Researcher: The target is a DUF3465 domain-containing protein from Betaproteobacteria.

Target sequence: MKKALIALFLLSPLVVFASEQSTCTTNKGAFLTGSVTTAPKFQAATQTIQGIQVSHTVMYIKADQDGKSYQVAMDNVYASDYVKNATSVPASLAALKAGTRVEVCGQKYSDGSGIHWVHNNCGETPTASAPNGWVKTIASSGSVGANLERSQAYCYLWN

Starting minibinder: SRKRRRRKKLIKELKKILKFLQKKFKKSKNKRDKKFLLSLIEQIEHFIEKLEFGEGPTIEEIDRFFRENLGMSRKDIIKKVKAEA

Modeller: All structures and outcomes here come from computational prediction, not from measurement.

Researcher: What does E45Y/H46K/E49S do to the binder?

Modeller: It is expected to be a far weaker binder. In the starting design, these second-helix residues hydrogen-bond to the target: E45 to T46, H46 to Q71 and S113, and E49 to Q71. The variant has no reliable placement, so disruption of that polar network is only an inference.

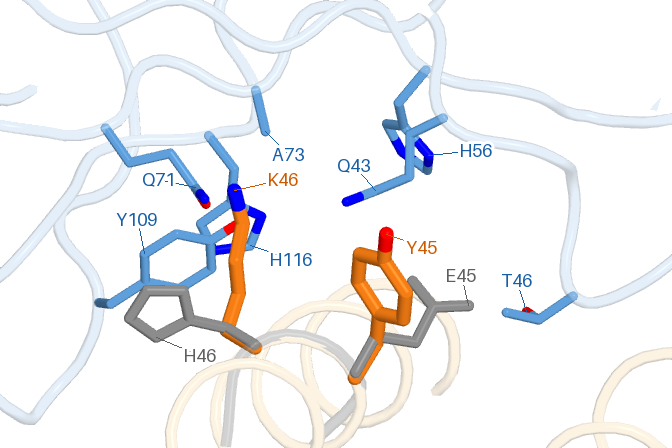
E45Y and H46K overlaid on the earlier pose near target T46, Q71 and Y109, with old side chains gray, new ones orange and target residues blue. The close-ups each come from a single predicted structure, whose polar contacts are dashed; only those that persist from model to model count as bonds in the text.

Researcher: And E49Q alone?

Modeller: Predicted binding is about unchanged. Glutamine keeps the hydrogen bond to target Q71 and adds one to target Q43, so the negative charge seems unnecessary. The starting design remains the incumbent.

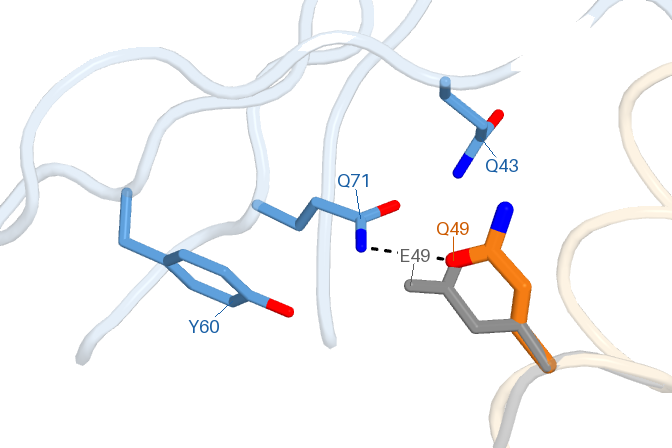
E49Q with target Q43, Y60 and Q71.

Researcher: How about K35M/E45Q/E49Y?

Modeller: This should bind about as well as the incumbent. M35 loses lysine's hydrogen bonds to target N121 but still lies against W117 and A130. Q45 keeps the bond to target T46, while Y49 only grazes Q71. None is adopted.

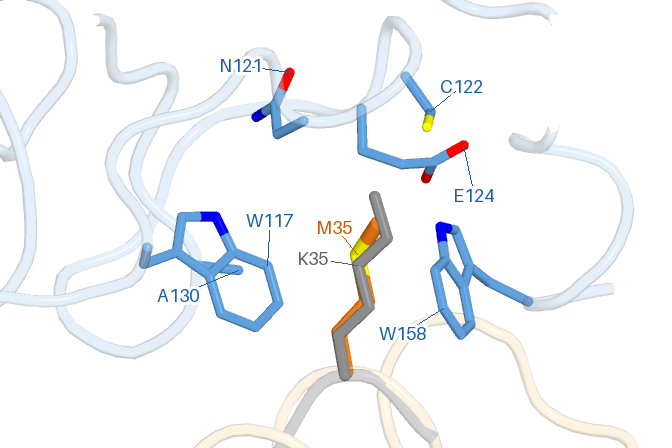
K35M with target W117, N121 and A130.

Researcher: What happens with L38I?

Modeller: No real change in affinity is expected. Isoleucine rests against target W117 and W158 as leucine does, so moving the branch point seems to matter little.

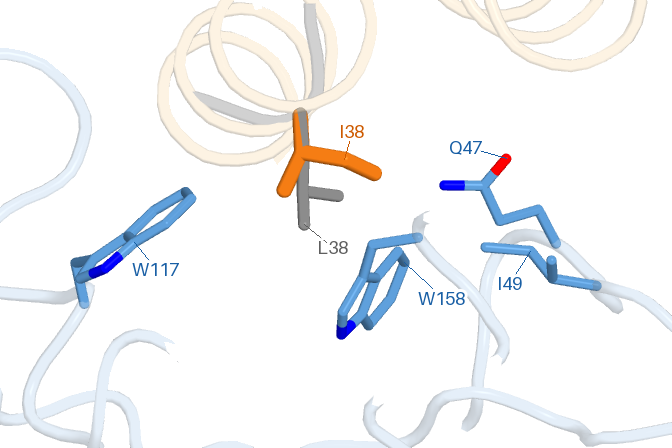
L38I with target W117 and W158.

Researcher: And L38Q?

Modeller: That is expected to be a stronger binder, and it becomes the incumbent. Glutamine still packs against both tryptophans and adds hydrogen bonds to target Q47 and W158. The site looks hydrophobic, but an amide apparently satisfies polar groups there that leucine and isoleucine cannot.

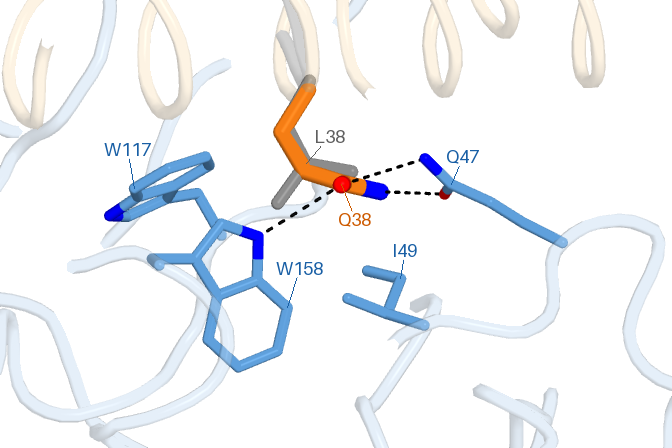
L38Q with target Q47, W117 and W158.

Researcher: What does K35F do on that background?

Modeller: Predicted affinity stays level. The ring spreads over target W117, C122, E124 and W158, but lysine's hydrogen bonds to N121 go, as does the bond from binder Q38 to W158. Gains and losses may cancel, and K35 stays.

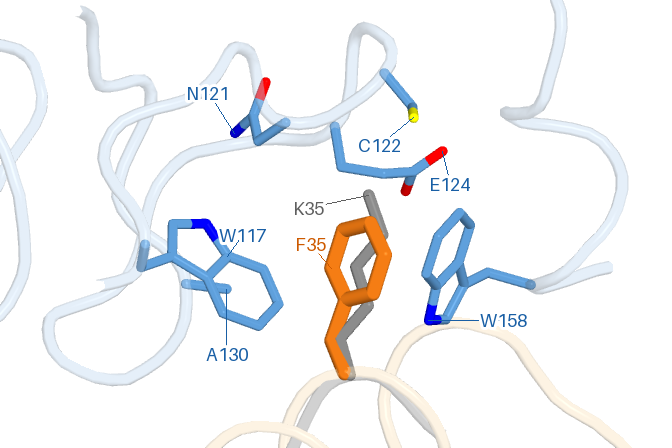
K35F with target W117, C122, E124 and W158.

Researcher: Suppose the step is K35F/F36L/F47W.

Modeller: It is expected to be a comparable binder, so the incumbent stands. F35 packs as in the previous step, and L36 has less contact with target S129 than phenylalanine does. W47 trades packing against target D111 for a hydrogen bond to S110.

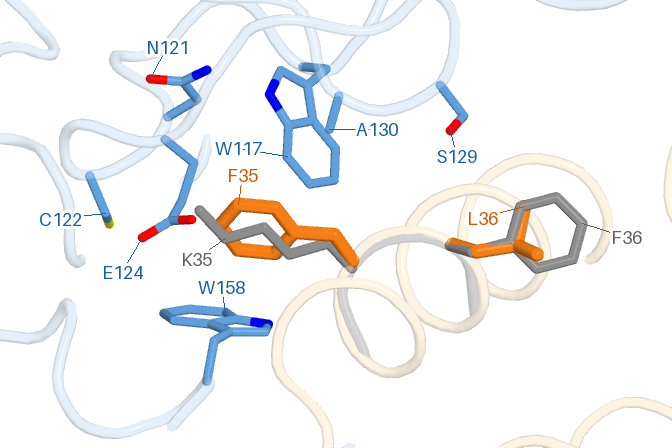
K35F and F36L with target W117, S129 and W158.

Researcher: What about Q43T/H46F/E49V?

Modeller: Expect a much weaker binder. T43 bonds to target H116, abandoning glutamine's hold on Y109 and the S110 backbone. F46 packs against target H56, A73 and Y109 but cannot make histidine's hydrogen bonds to Q71, D111 and S113. V49 also loses Q71. Since position 49 tolerates other replacements, 43 and 46 are the likelier causes.

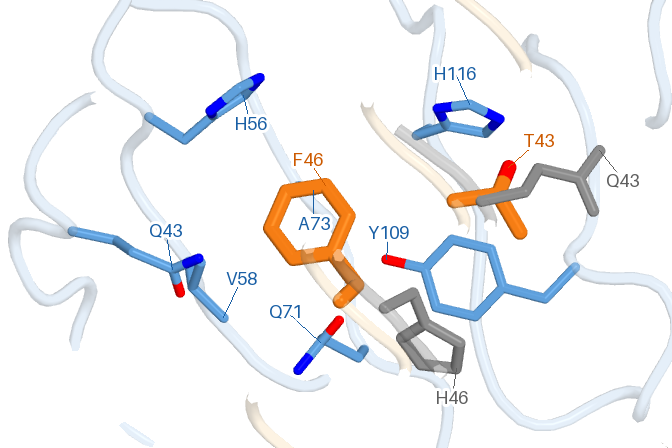
Q43T and H46F with target H56, Q71, Y109 and H116.

Researcher: And Q43R by itself?

Modeller: This is predicted to be a far weaker binder, with no dependable bound structure. Binder Q43 lies against target Y109 and bonds to the S110 backbone. Arginine is longer and charged, and may not fit a spot that suits a neutral amide.

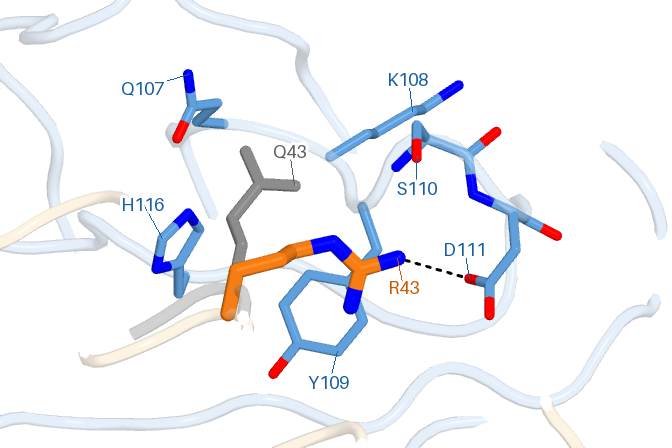
Q43R with target Y109, S110 and D111.

Researcher: How does K35P/S39D/E42N fare?

Modeller: A far weaker binder is expected, and its placement is uncertain. In the incumbent, S39 hydrogen-bonds to target Q107 and the S129 backbone, and E42 to H116. Both could be disturbed, and proline at 35 could distort the helix, but this step cannot separate those effects.

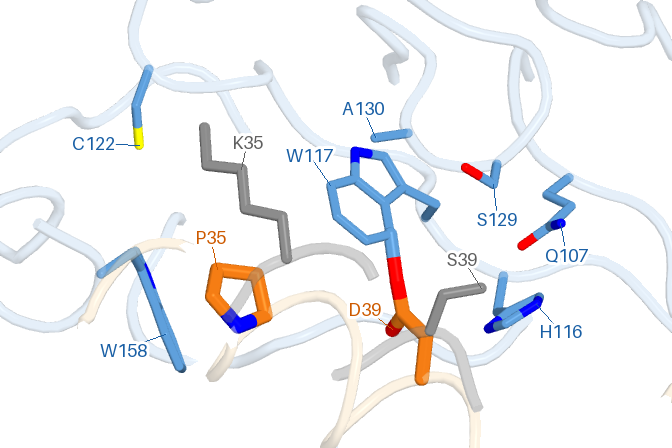
K35P and S39D with target Q107, W117 and S129.

Researcher: What of S39Q?

Modeller: Its predicted strength matches the incumbent's. Glutamine keeps the hydrogen bond to target Q107 and the packing against W117 and S129, though it loses the bond to the S129 backbone. A larger neutral polar residue appears to fit, without advantage, so serine stays.

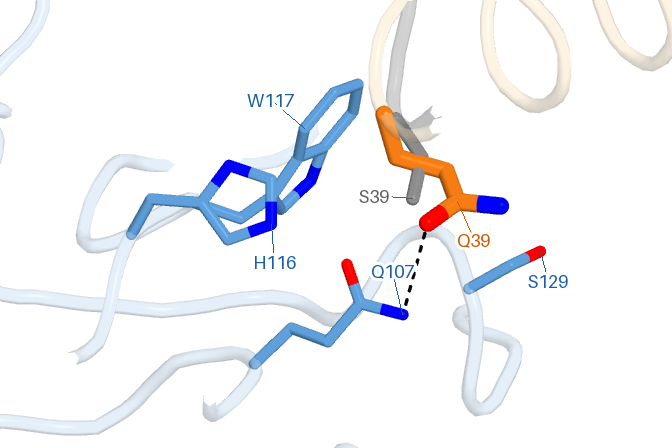
S39Q with target Q107, W117 and S129.

Researcher: What does F25Y do in the first helix?

Modeller: It is expected to be a weaker binder. Tyrosine still packs against target I49 and W158 and adds a hydrogen bond to the L157 backbone, but binder Q38 loses its bond to W158 and S39 leaves W117. The hydroxyl may nudge the interface, although K35F shows those same losses without a penalty, so the contacts don't settle it.

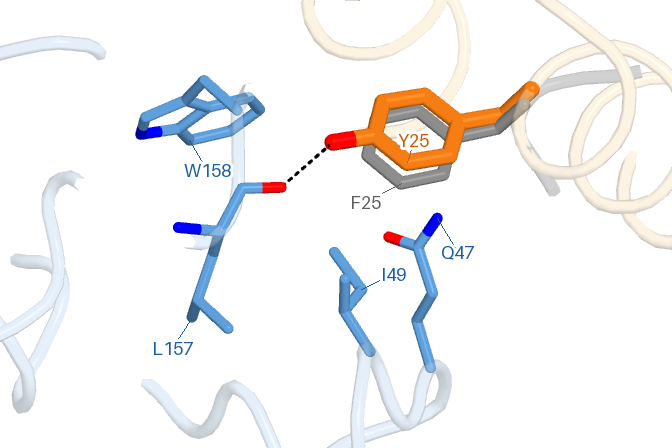
F25Y with target I49, L157 and W158.

Researcher: And K35Y/I41L/F47Y?

Modeller: Binding is predicted to be much the same, and nothing carries forward. Y35 covers the target's tryptophans and keeps a hydrogen bond to the N121 backbone. L41, like isoleucine, just brushes target Q47. Y47 exchanges packing against target D111 for a bond to S110.

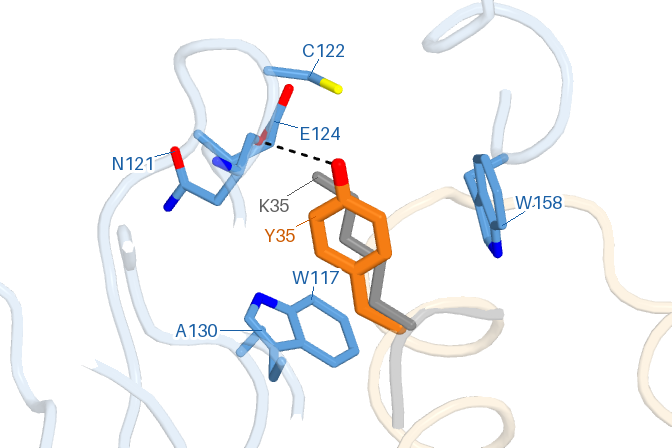
K35Y with target W117, N121 and W158.

Researcher: What happens with F25G?

Modeller: It is expected to be an equally strong binder. Glycine gives up the packing against target I49 and W158, while binder Q22 gains contact with target Q47 and binder K26 bonds to the T48 backbone, perhaps compensating. F25 stays, but its ring looks dispensable, so tyrosine's penalty probably comes from what it adds.

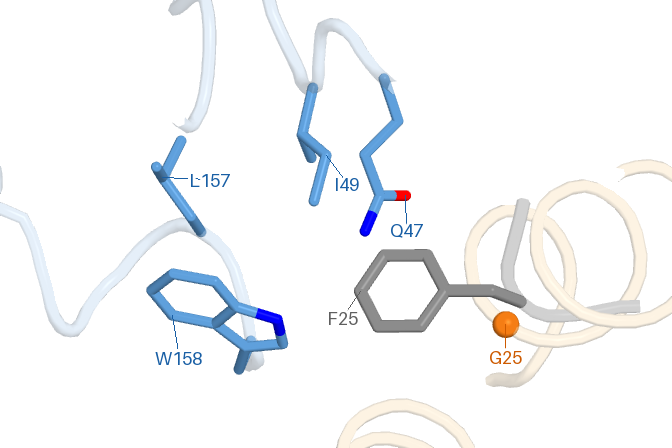
F25G with target I49 and W158.

Researcher: How about L21F/K35R/F47W?

Modeller: This is expected to be a stronger binder, and all three mutations enter the incumbent. R35 keeps lysine's packing against target W117, A130 and W158, reaches E124, and hydrogen-bonds to the W158 backbone instead of N121. Arginine's flat, positive end plausibly suits aromatic rings beside an acid. W47 bonds to target S110, as it does in an earlier step with no net gain. Position 21 has no lasting target contact before or after. No single mutation can take the credit.

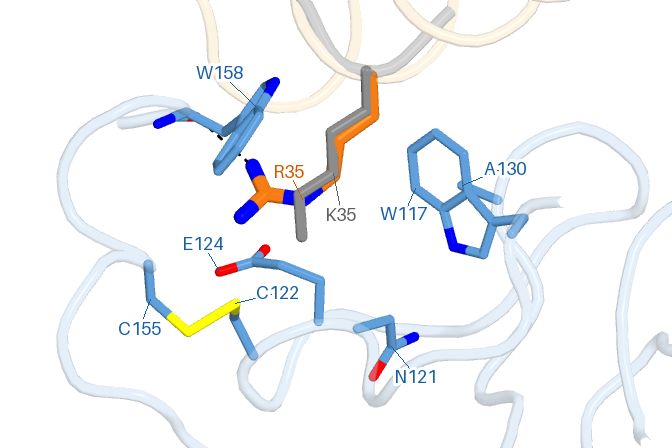
K35R with target W117, E124, A130 and W158.

Researcher: From there, what does F36T do?

Modeller: Predicted binding holds steady. Both side chains only skim target S129, so this position seems to contribute little. F36 is retained.

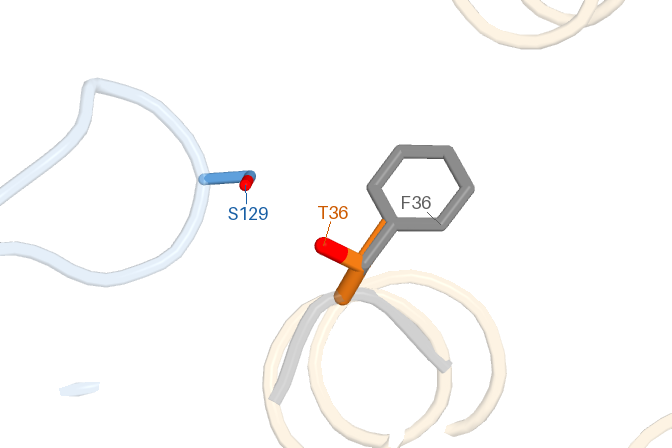
F36T with target S129.

Researcher: And K34W/F36L/E42L?

Modeller: That should be a much weaker binder, and no trustworthy complex emerges. Binder K34 packs against target W158 and bonds to the N159 backbone, where tryptophan may be too bulky. Leucine at 42 removes a like charge near target D75, but cannot hydrogen-bond to H116 as glutamate does. F36L is tolerated in an earlier step, so suspicion falls on 34 and 42.

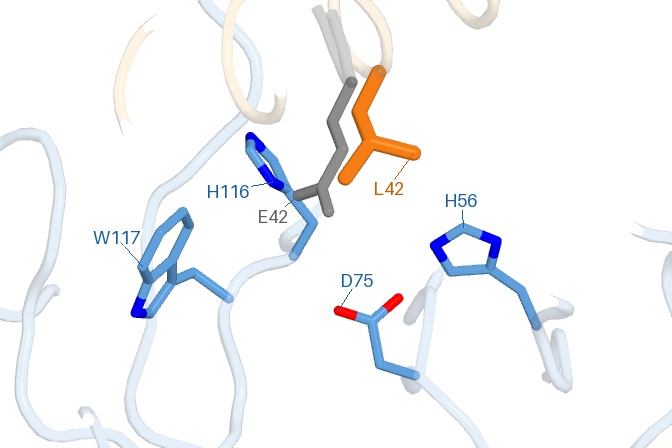
E42L with target D75, H116 and W117.

Researcher: What about K26S?

Modeller: It is expected to be a similar binder, so K26 stays. Lysine only grazes target T48 and serine makes no lasting contact, so there appears to be little to lose.

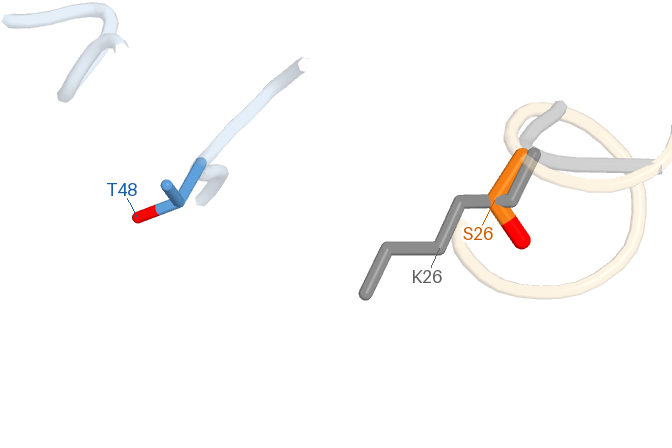
K26S with target T48.

Researcher: Which design comes out best overall?

Modeller: The incumbent carrying L21F/K35R/L38Q/F47W. It is expected to be a far stronger binder than the starting design, and its interface is modelled with confidence.

Final sequence: SRKRRRRKKLIKELKKILKFFQKKFKKSKNKRDKRFLQSLIEQIEHWIEKLEFGEGPTIEEIDRFFRENLGMSRKDIIKKVKAEA

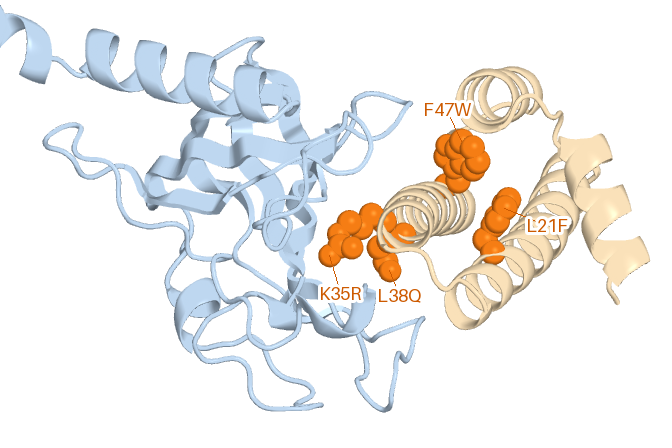
The final complex, with the target pale blue, the binder pale orange and side chains that differ from the start as orange spheres.

Researcher: So what does this target want from a binder?

Modeller: The predictions favor a helix that combines packing with hydrogen bonds. Against target W117 and W158, they favor glutamine at binder position 38 over leucine or isoleucine. Nearby, 35 accepts long or aromatic side chains, with arginine in the best design, and 39 takes serine or glutamine facing target Q107.

Further along, they favor keeping binder Q43 against target Y109 and S110. Binder K34 by N159, E42 by H116 and H46 by D111 and S113 also look worth preserving, though that evidence comes only from combined mutations. Binder E45 can become glutamine, 47 accepts various aromatics, and 26, 36 and 49 are forgiving.

They argue against arginine at 43, tyrosine at 25, probably proline within the contact helix, and combinations that trade its central hydrogen-bonding side chains for hydrophobic ones.